The target is a FAS1 domain of mouse periostin, a secreted extracellular matrix protein. The site is mostly helical, with nonpolar side chains set among acidic and polar ones.

Target sequence: EKSLHDKLRQDKRFSIFLSLLEAADLKDLLTQPGDWTLFAPTNDAFKGMTSEERELLIGDKNALQNIILYHLTPGVYIGKGFEPGVTNILKTTQGSKIYLKGVNETLLVNELKSKESDIMTTNGVIHVVDKLL

Starting antibody Fv: VH: QVQLVQSGAEVKKPGSSVKVSCKASGGTSTSPYVSWVRQAPGQGLEYLGWINTDNGKTKYNEKFKGRVTITADKSTSTAYMELSSLRSEDTAVYYCARPERSAPIPGEFVDYWGQGTMVTVSS VL: DVVMTQSPLSLPVTLGQPASISCRSSQSLLNSFGNIALYWFQQRPGQSPRRLIYKASDRDSGVPDRFSGSGSGTDFTLKISRVEAEDVGVYYCMQGLKLILTFGQGTKLEIK

The two are predicted to dock like this:
């Protein structure tokens, strides 16, 4: 009985992403009712980011919101529900296309291997990524 | 299409200051950053620094050692660059530039440019 | 500071012939997103600079396909496959990795 937000809050791998949600005035985004797919970046996704890059990101709330919303897609899309090897094109909440493909029990997101997939919640599904999309 | 319109040419004496304006018109960029670049006659391009017009934060090229001050007036969509203690070497065309879109990528800060403002420093 | 070095600084070219401009950076321009922060600008006589190439090899909107960029690490090249009269001007490489941007010295392209 845990929402997208609850799942992320109880897992330390997402502490940076959660702080960015708050900085973007999107703290309540992941508690909204509905059917969502979240591509949740771990703290490792931010590992290579320089302090300069973080400064620029935090200083531009529109850029930050666009990045966060690119990681969210309306509808529940589980990796097991895709025809293997077929690229599926979805439109993210940000408005740009995202490319999903299931290969050998792994979900590829823009050709990046998910770390973990198909984490079900009360208001959607989480797929874990180690790189910012 | 957004245009950046700069103030007119100036002639200044050594030791004085100049303040160049840059006004956005014809649209609104979603990015808060405004950059300044100069070009001495027959020479290349030299980056002066930037301002974030939402929070007032600035970054300056250390070559100028505090002689450059970049400010902004959000109510008029105008950014300013002031260069003090002018020398003959500061004779240049001064450009403002802005990103086309919001992104945390420094190289995209100079996507579109103003028409330039000639500043001549002579005795 | 990242130092950007262009060669040649003057490039006379016969109309219709290819042109090639080299740019070298004092350090790698690979950023944290896996992209190369190398940009090429064109400045026609009496005009403001215009971006031609970003990410070392990607053409900006409206840039003719006779312009191409290549390179990685610290060595980069801008090529014009067939120079036209409208290509006259000064070409600059720029690093976009650091908060303070730096440009190469410029290459003046002329029709001989």
């Amino acid at each position: 009985e845990k929402s997208l937000h609850d799942k992320l809050r109880q897992d330390k791998r997402f502490s940076i992403f959660l702080s960015l949600l708050e900085a973007a005035d999107l703290k309540d985004l992941l508690t909204q009712p509905g059917d969502w797919t979240l591509f949740a970046p771990t703290n490792d996704a931010f590992k290579g980011m320089t302090s300069e890059e973080r400064e620029l990101l935090i200083g531009d709330k529109n850029a930050l919101q666009n990045i966060i919303l690119y990681h969210l897609t309306p509808g529940v899309y589980i990796g097991k529900g895709f025809e293997p090897g077929v690229t599926n094109i979805l439109k993210t909440t940000q408005g740009s296309k995202i490319y999903l493909k299931g290969v050998n029990e792994t979900l590829l997101v823009n050709e990046l291997k998910s770390k973990e997939s198909d984490i079900m919640t009360t208001n959607g599904v989480i797929h874990v990524v180690d790189k910012l999309l | 299409q957004v245009q950046l319109v700069q103030s007119g040419a100036e002639v200044k004496k050594p030791g004085s200051s100049v303040k160049v304006s840059c006004k956005a018109s014809g649209g609104t960029s979603t990015s808060p950053y405004v950059s300044w670049v100069r070009q001495a006659p027959g020479q290349g391009l030299e980056y002066l620094g930037w301002i974030n017009t939402d929070n007032g934060k600035t970054k300056y090229n250390e070559k100028f050692k505090g002689r450059v001050t970049i400010t902004a007036d959000k109510s008029t969509s105008t950014a300013y660059m002031e260069l003090s203690s002018l020398r003959s070497e500061d004779t240049a065309v001064y450009y403002c530039a802005r990103p086309e879109r919001s992104a945390p990528i420094p190289g995209e800060f100079v996507d579109y440019w103003g028409q330039g403002t000639m500043v001549t420093v002579s005795s | 500071d990242v130092v950007m070095t262009q060669s040649p600084l003057s490039l006379p070219v016969t109309l219709g012939q290819p042109a090639s401009i080299s740019c070298r950076s004092s350090q790698s321009l690979l950023n944290s997103f896996g992209n190369i922060a190398l940009y090429w600008f064109q400045q026609r006589p009496g005009q403001s600079p215009r971006r031609l190439i970003y990410k070392a090899s990607d053409r900006d909107s409206g840039v003719p396909d006779r312009f191409s960029g290549s390179g990685s690490g610290t060595d980069f090249t801008l090529k014009i496959s067939r120079v036209e009269a409208e290509d006259v001007g000064v070409y600059y490489c720029m690093q976009g990795l650091k908060l303070i941007l730096t440009f190469g010295q410029g290459t003046k392209l002329e029709i001989k």

Every structure and binding effect here comes from computation, with nothing measured. H: and L: mark the antibody's heavy and light chains, each numbered sequentially, and unprefixed residues belong to periostin.

At the start, L56 is surrounded by H:Y33, H:W50, H:P104, H:P106, H:F109 and L:L99. CDR-L1 meets G48, M49 and E53, while the heavy chain reaches G59, D60 and N62. Each mutant is built on the current lead and replaces it only by improving on it.

The first mutant, H:T53->P with H:A103->S and L:F33->Y, is a better predicted binder and becomes the current lead. Neither new heavy-chain residue makes a lasting contact. In CDR-L1, phenylalanine rested against M49 and E53, whereas tyrosine only grazes them and L132. These contacts do not explain the gain.

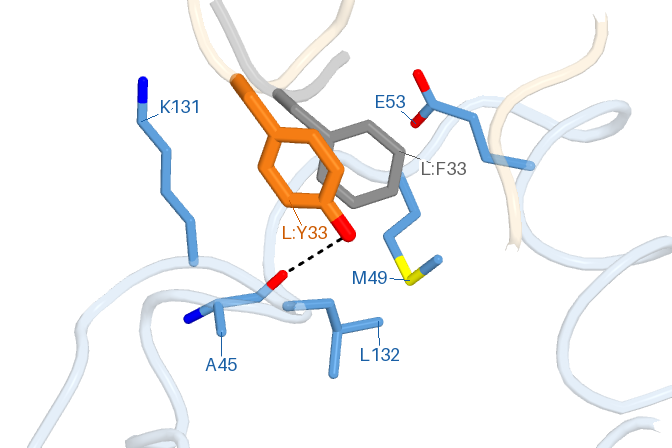
L:F33->Y near M49, E53 and L132, with the old binder overlaid on the new pose (old side chain gray, new orange, target blue). Here and below, any dashes link polar atoms that lie close in one sampled model; the text follows the consensus of the predictions, so the two can differ.

Combining H:T28->A, H:Y33->V and H:W50->Q is predicted to diminish binding, and the complex cannot be modelled reliably. Of the replaced residues, only H:Y33 in CDR-H1 had a steady contact, so losing its ring from L56 is a plausible cause.

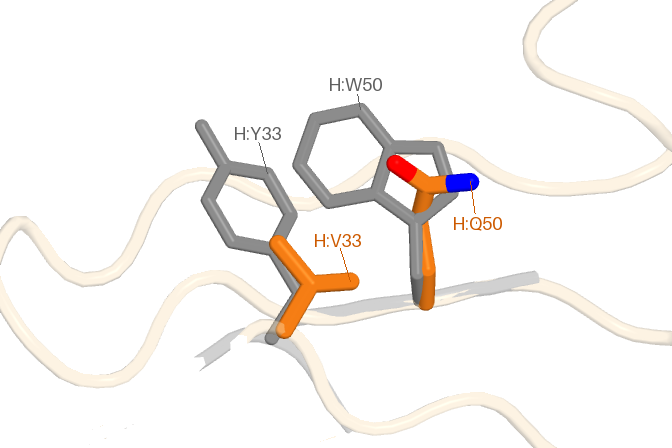
H:Y33->V and H:W50->Q in overlay, with no target residue near enough to draw.

The reversion L:Y33->F is computed to be unfavorable and leaves the binding mode uncertain. Only a hydroxyl is removed, which suggests that the tyrosine contributes to the earlier gain despite its light touch on M49, E53 and L132.

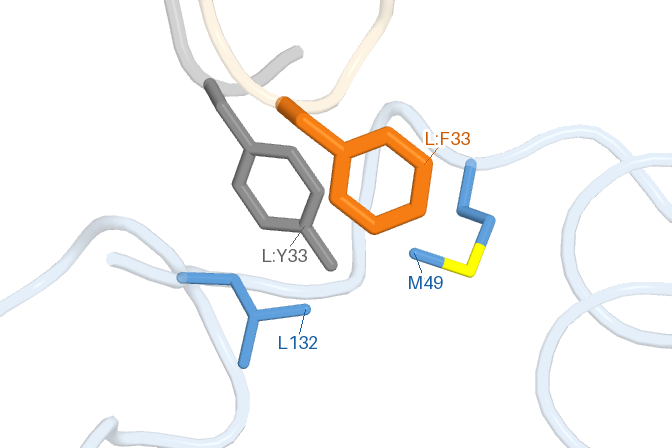
L:Y33->F in overlay, beside M49 and L132.

In CDR-H3, H:P104->Y is predicted to be neutral. Tyrosine presses against L56, L57 and I67, which proline only skims, and H:S103 gains a backbone hydrogen bond to D60. The added contact brings no clear advantage, so proline stays.

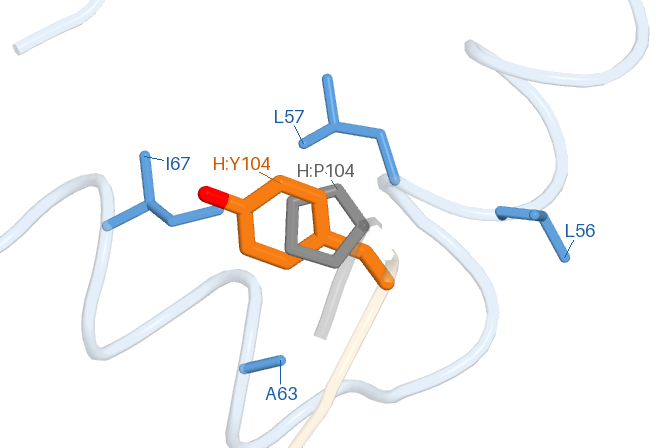
H:P104->Y in overlay, among L56, L57, A63 and I67.

With H:E100->Q, H:R101->Y and H:D111->A, predicted binding is probably weaker. None of these CDR-H3 positions steadily engages periostin before or after, so removing their charges may act through loop shape. Elsewhere, H:K59 gains a salt bridge to E55, and L:S32 loses its hydrogen bond to the G48 backbone.

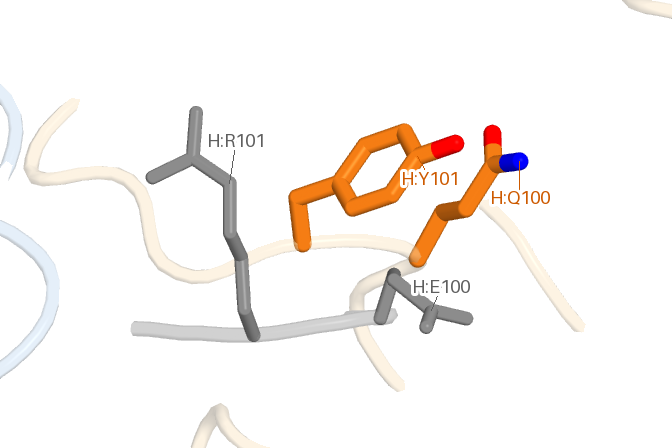
H:R101->Y and H:E100->Q in overlay, with no target residue in drawing range.

The mutant carrying H:R101->F, L:S32->R and L:Y33->L is a far poorer predicted binder, with no dependable placement on the target. L:S32 had hydrogen-bonded to E53 and the G48 backbone while touching M49. A long arginine may not fit there, though the other substitutions could matter as much.

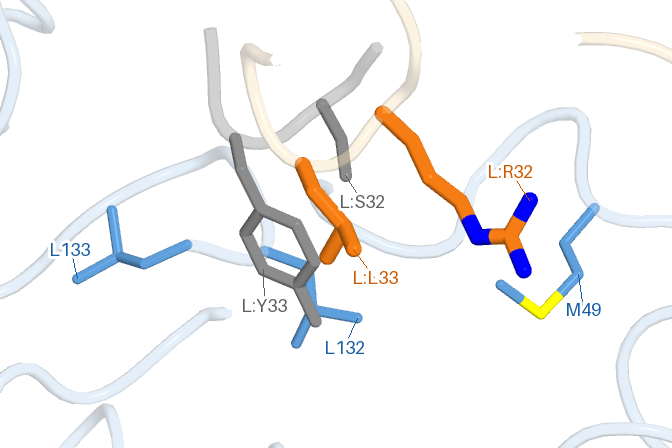
L:S32->R and L:Y33->L in overlay, near M49, L132 and L133.

Pairing L:N35->E with L:K98->R is predicted to be deleterious, with some doubt. Neither original residue holds the target. The arginine in CDR-L3 forms a salt bridge with E52, and L:L99 adds a backbone hydrogen bond there. The glutamate finds no partner, and its charge may be unwelcome near an acidic site.

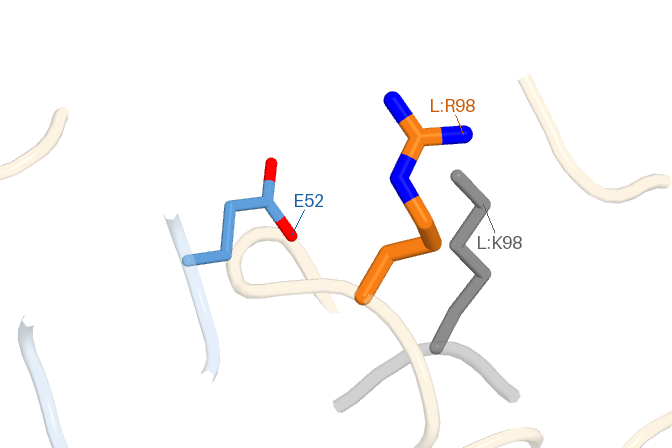
L:K98->R next to E52.

Together, H:S31->H and L:L99->A are predicted to boost binding, and both join the current lead. Heavy position 31 has no steady contact either way. In CDR-L3, leucine lay against E52 and L56; alanine gives up L56 but keeps E52 and adds a backbone hydrogen bond to it. H:K59 also forms a salt bridge with E52. The smaller residue may let E52 settle closer, although neither substitution is tested alone.

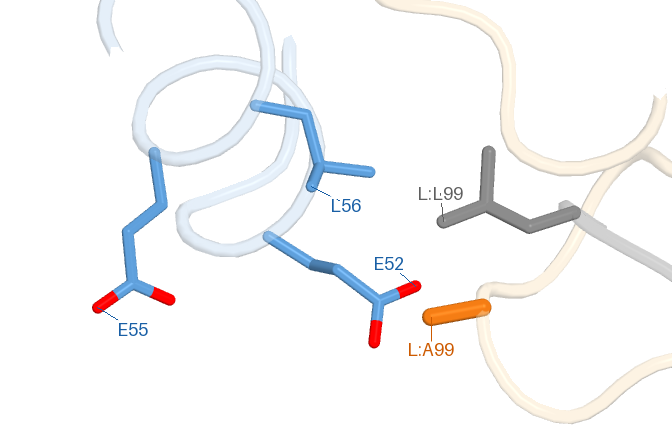
L:L99->A with E52, E55 and L56.

With H:T30->N, H:P32->K and L:Y33->F, predicted binding is much weaker. In CDR-H1, lysine turns proline's contact with D60 into a salt bridge, but both heavy position 30 and H:S102 lose contact with N62. Phenylalanine keeps tyrosine's contacts with M49, L57 and L132. The missing hydroxyl and the looser hold on N62 are both suspects.

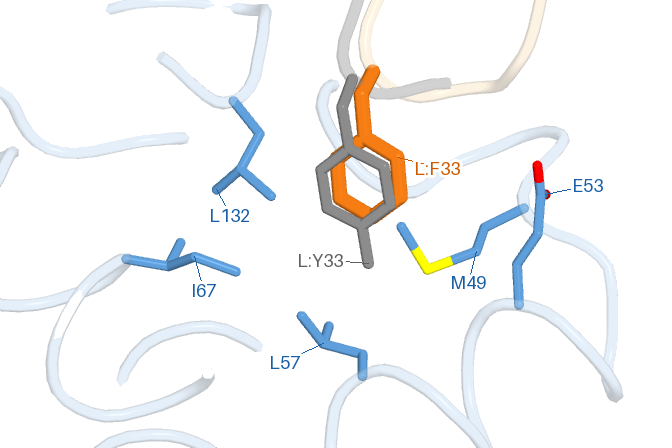
L:Y33->F among M49, E53, L57, I67 and L132.

H:S102->G gives what is probably a poorer predicted binder. This CDR-H3 serine hydrogen-bonds to D60 and sits against N62 and A63, while glycine merely brushes D60 and A63. Removing the side chain may also make the loop more flexible.

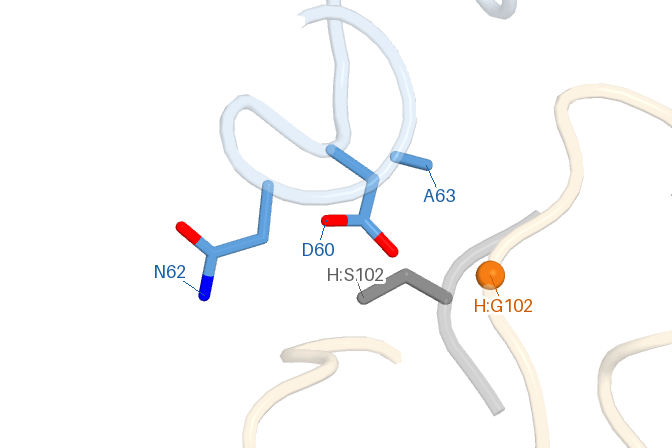
H:S102->G beside D60, N62 and A63.

H:P106->L is computed to be strongly unfavorable. Proline lay on L56, and with leucine no trustworthy complex emerges. Both are nonpolar, so the proline's shape or its restraint on CDR-H3 is likely what matters.

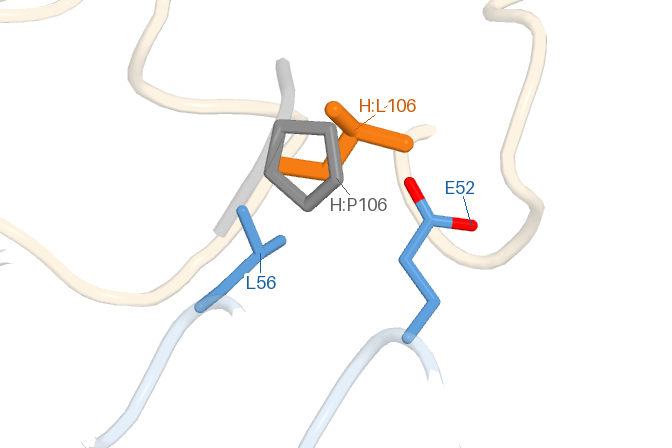
H:P106->L near E52 and L56.

With L:A99->N, predicted binding is probably weaker. Asparagine hydrogen-bonds to E52, but alanine's packing and backbone bond there disappear, as does a backbone bond between L:S32 and E53. New contacts from H:K57 and H:K59 to E55 apparently do not compensate.

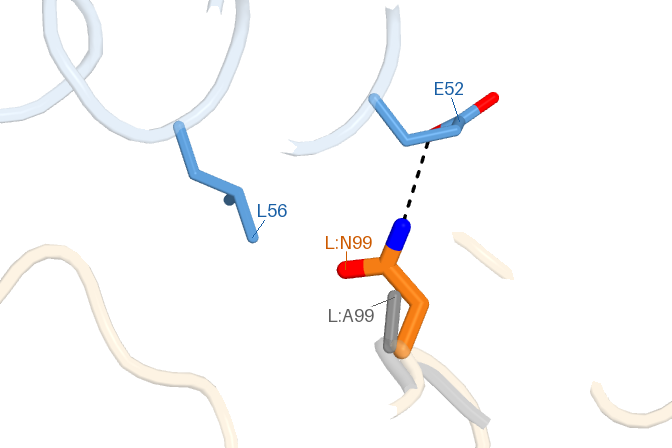
L:A99->N near E52 and L56.

H:T30->Q is predicted to be beneficial and is carried forward. Threonine scarcely reaches N62 from CDR-H1, whereas glutamine lies against it. The longer polar side chain presumably closes the gap.

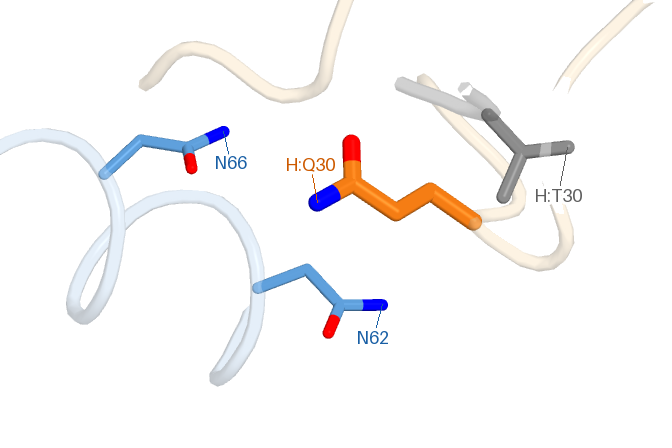
H:T30->Q in overlay, with N62 and N66.

The combination of H:Y33->H, H:K59->V and H:R101->T is predicted to diminish binding. Histidine only grazes L56 and D60, where tyrosine packed, and valine cannot keep the salt bridge to E52. Heavy position 101 stays peripheral, and H:F109 comes away from L56. The cost may be spread over several of these losses.

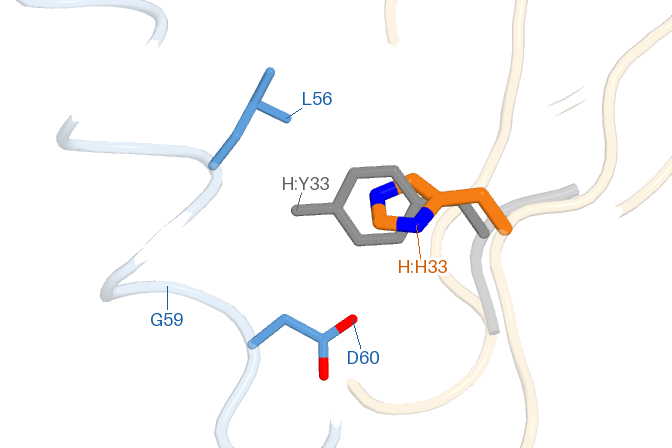
H:Y33->H beside L56, G59 and D60.

H:K57->H with H:S103->W is computed to be highly unfavorable, and the model finds no convincing way to seat the antibody. The lysine in CDR-H2 only brushed E55, as the serine in CDR-H3 did A63, so there was little contact to lose. Tryptophan may be too large for its place beside H:P104, but the two effects cannot be separated.

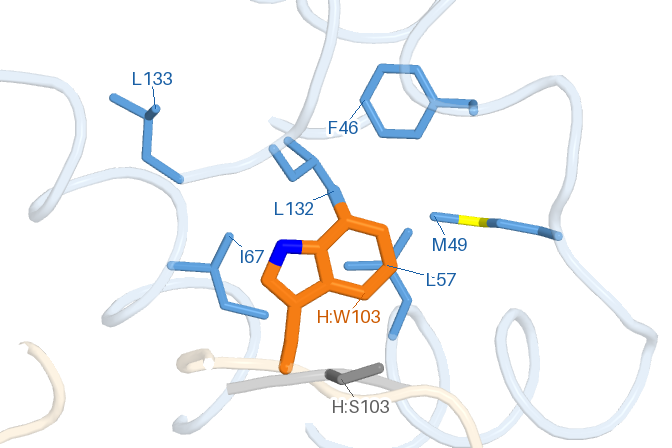
H:S103->W in overlay, near M49, L57, I67 and L132.

Bringing together H:S102->G, H:P104->Y and L:A99->L makes predicted binding far weaker. Glycine loses serine's contact with N62 and its backbone hydrogen bond to N66, while tyrosine keeps L56 and I67 but misses L57. Leucine regains L56 without alanine's backbone bond to E52, and the H:K59 salt bridge goes too. New hydrogen bonds from CDR-H1 to D60 and N62 seem unable to offset losses on both sides of the site.

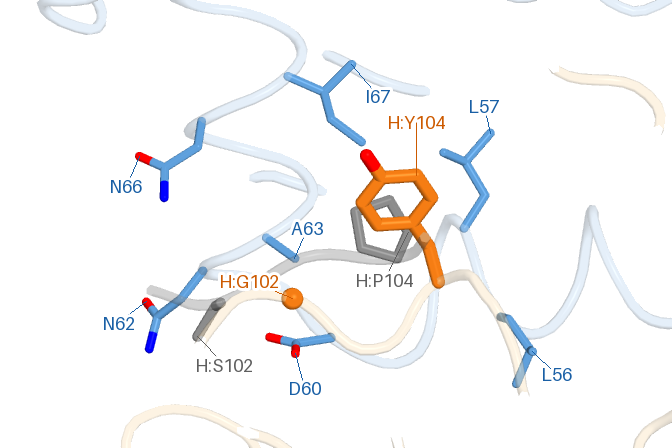
H:P104->Y and H:S102->G among L56, L57, D60, N62, A63, N66 and I67.

A mutant with H:N55->Q, L:Y33->W and L:G34->W is a poorer predicted binder. Glutamine in CDR-H2 turns a faint contact with G59 into a hydrogen bond to its backbone. L:W33 trades M49 for L57 and I67 while keeping L132, and L:W34 leans on K131. However, H:W50 and H:F109 leave L56, and H:N52 loses its own bond to G59. Bulk at the edge may be displacing the center.

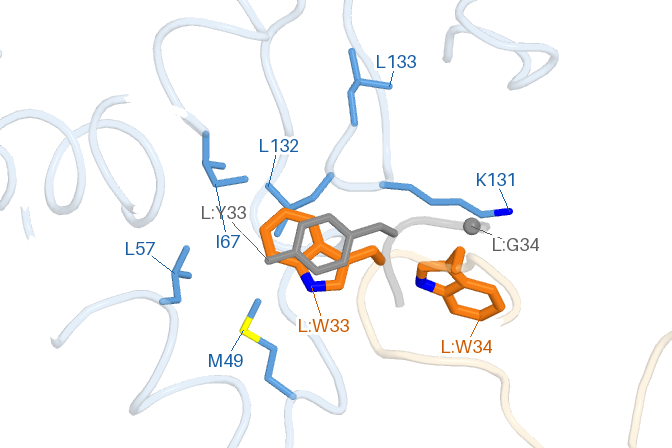
L:Y33->W and L:G34->W near M49, L57, I67, K131 and L132.

H:P104->M is predicted to be strongly deleterious. In the current lead, proline nestles against L56, L57 and I67, but with methionine the pose is too uncertain to assign contacts. Since tyrosine is tolerated here in an earlier lead, size alone is an unlikely cause. A rigid ring may suit this patch better than a flexible chain.

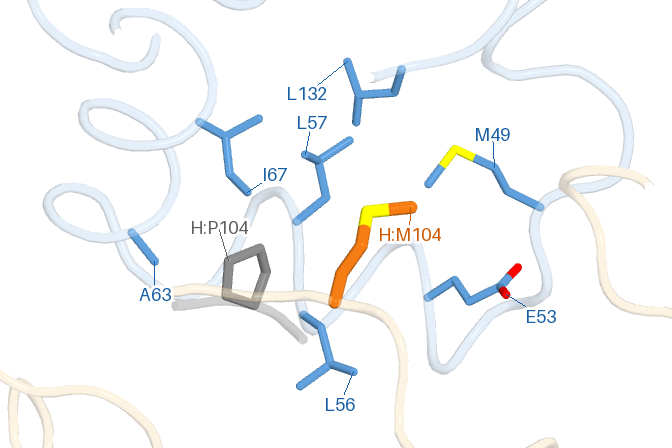
H:P104->M among M49, L56, L57 and I67.

The substitutions H:Q30->N, H:N55->Q and L:Y33->A are predicted to diminish binding sharply. The shorter asparagine hardly reaches N62, and H:Q55 only skims I58 and G59. Alanine gives up tyrosine's contacts with M49 and L132. H:S102 also leaves N62 and A63, and L:S32 loses its bond to G48, suggesting that both flanks loosen at once.

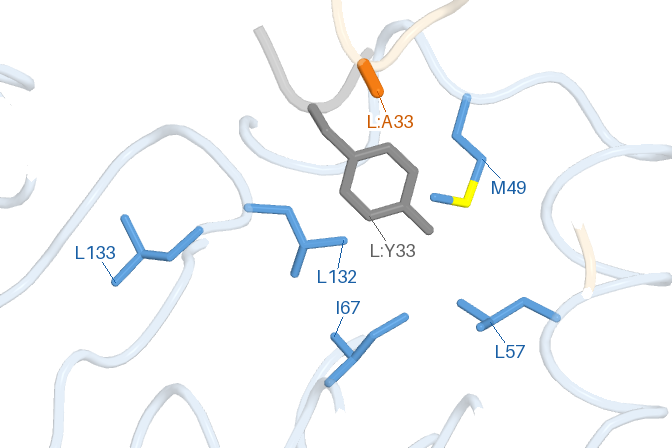
L:Y33->A near M49, L57, I67 and L132.

The best design overall carries H:T30->Q, H:S31->H, H:T53->P, H:A103->S, L:F33->Y and L:L99->A. It is a far better predicted binder than the starting antibody, and its interface is modelled with moderate confidence.

Final antibody Fv: VH: QVQLVQSGAEVKKPGSSVKVSCKASGGTSQHPYVSWVRQAPGQGLEYLGWINPDNGKTKYNEKFKGRVTITADKSTSTAYMELSSLRSEDTAVYYCARPERSSPIPGEFVDYWGQGTMVTVSS VL: DVVMTQSPLSLPVTLGQPASISCRSSQSLLNSYGNIALYWFQQRPGQSPRRLIYKASDRDSGVPDRFSGSGSGTDFTLKISRVEAEDVGVYYCMQGLKAILTFGQGTKLEIK

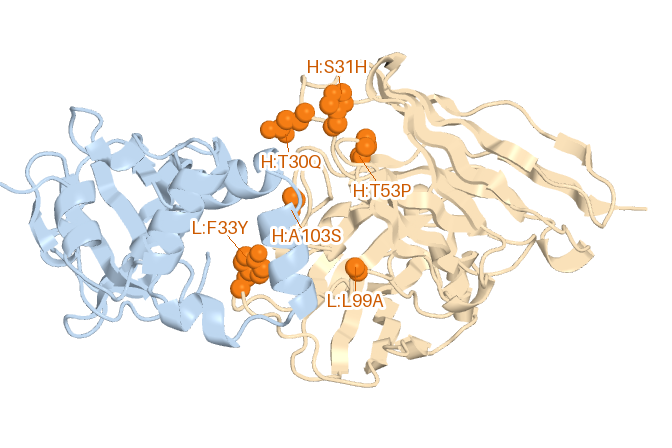
The final complex, with periostin pale blue, the antibody pale orange and the side chains that differ from the start as orange spheres.

The predictions favor a binder that surrounds L56 with rings: aromatics at H:Y33, H:W50 and H:F109, and prolines at H:P104 and H:P106, with H:P104 also covering L57 and I67. On one flank, they favor a long polar H:Q30 and a small H:S102 against N62, with H:N52 bonding to the G59 backbone. On the other, they favor L:S32 for hydrogen bonds to G48 and E53, tyrosine with its hydroxyl at L:Y33 beside M49 and L132, and a small L:A99 alongside a positive H:K59 at E52.

They disfavor swapping those prolines for flexible aliphatic chains or replacing L:Y33, and probably trimming H:S102 to glycine. Mutants that add tryptophans in CDR-H3 or CDR-L1 also fare poorly, and an extra salt bridge to this acidic site does not guarantee stronger predicted binding.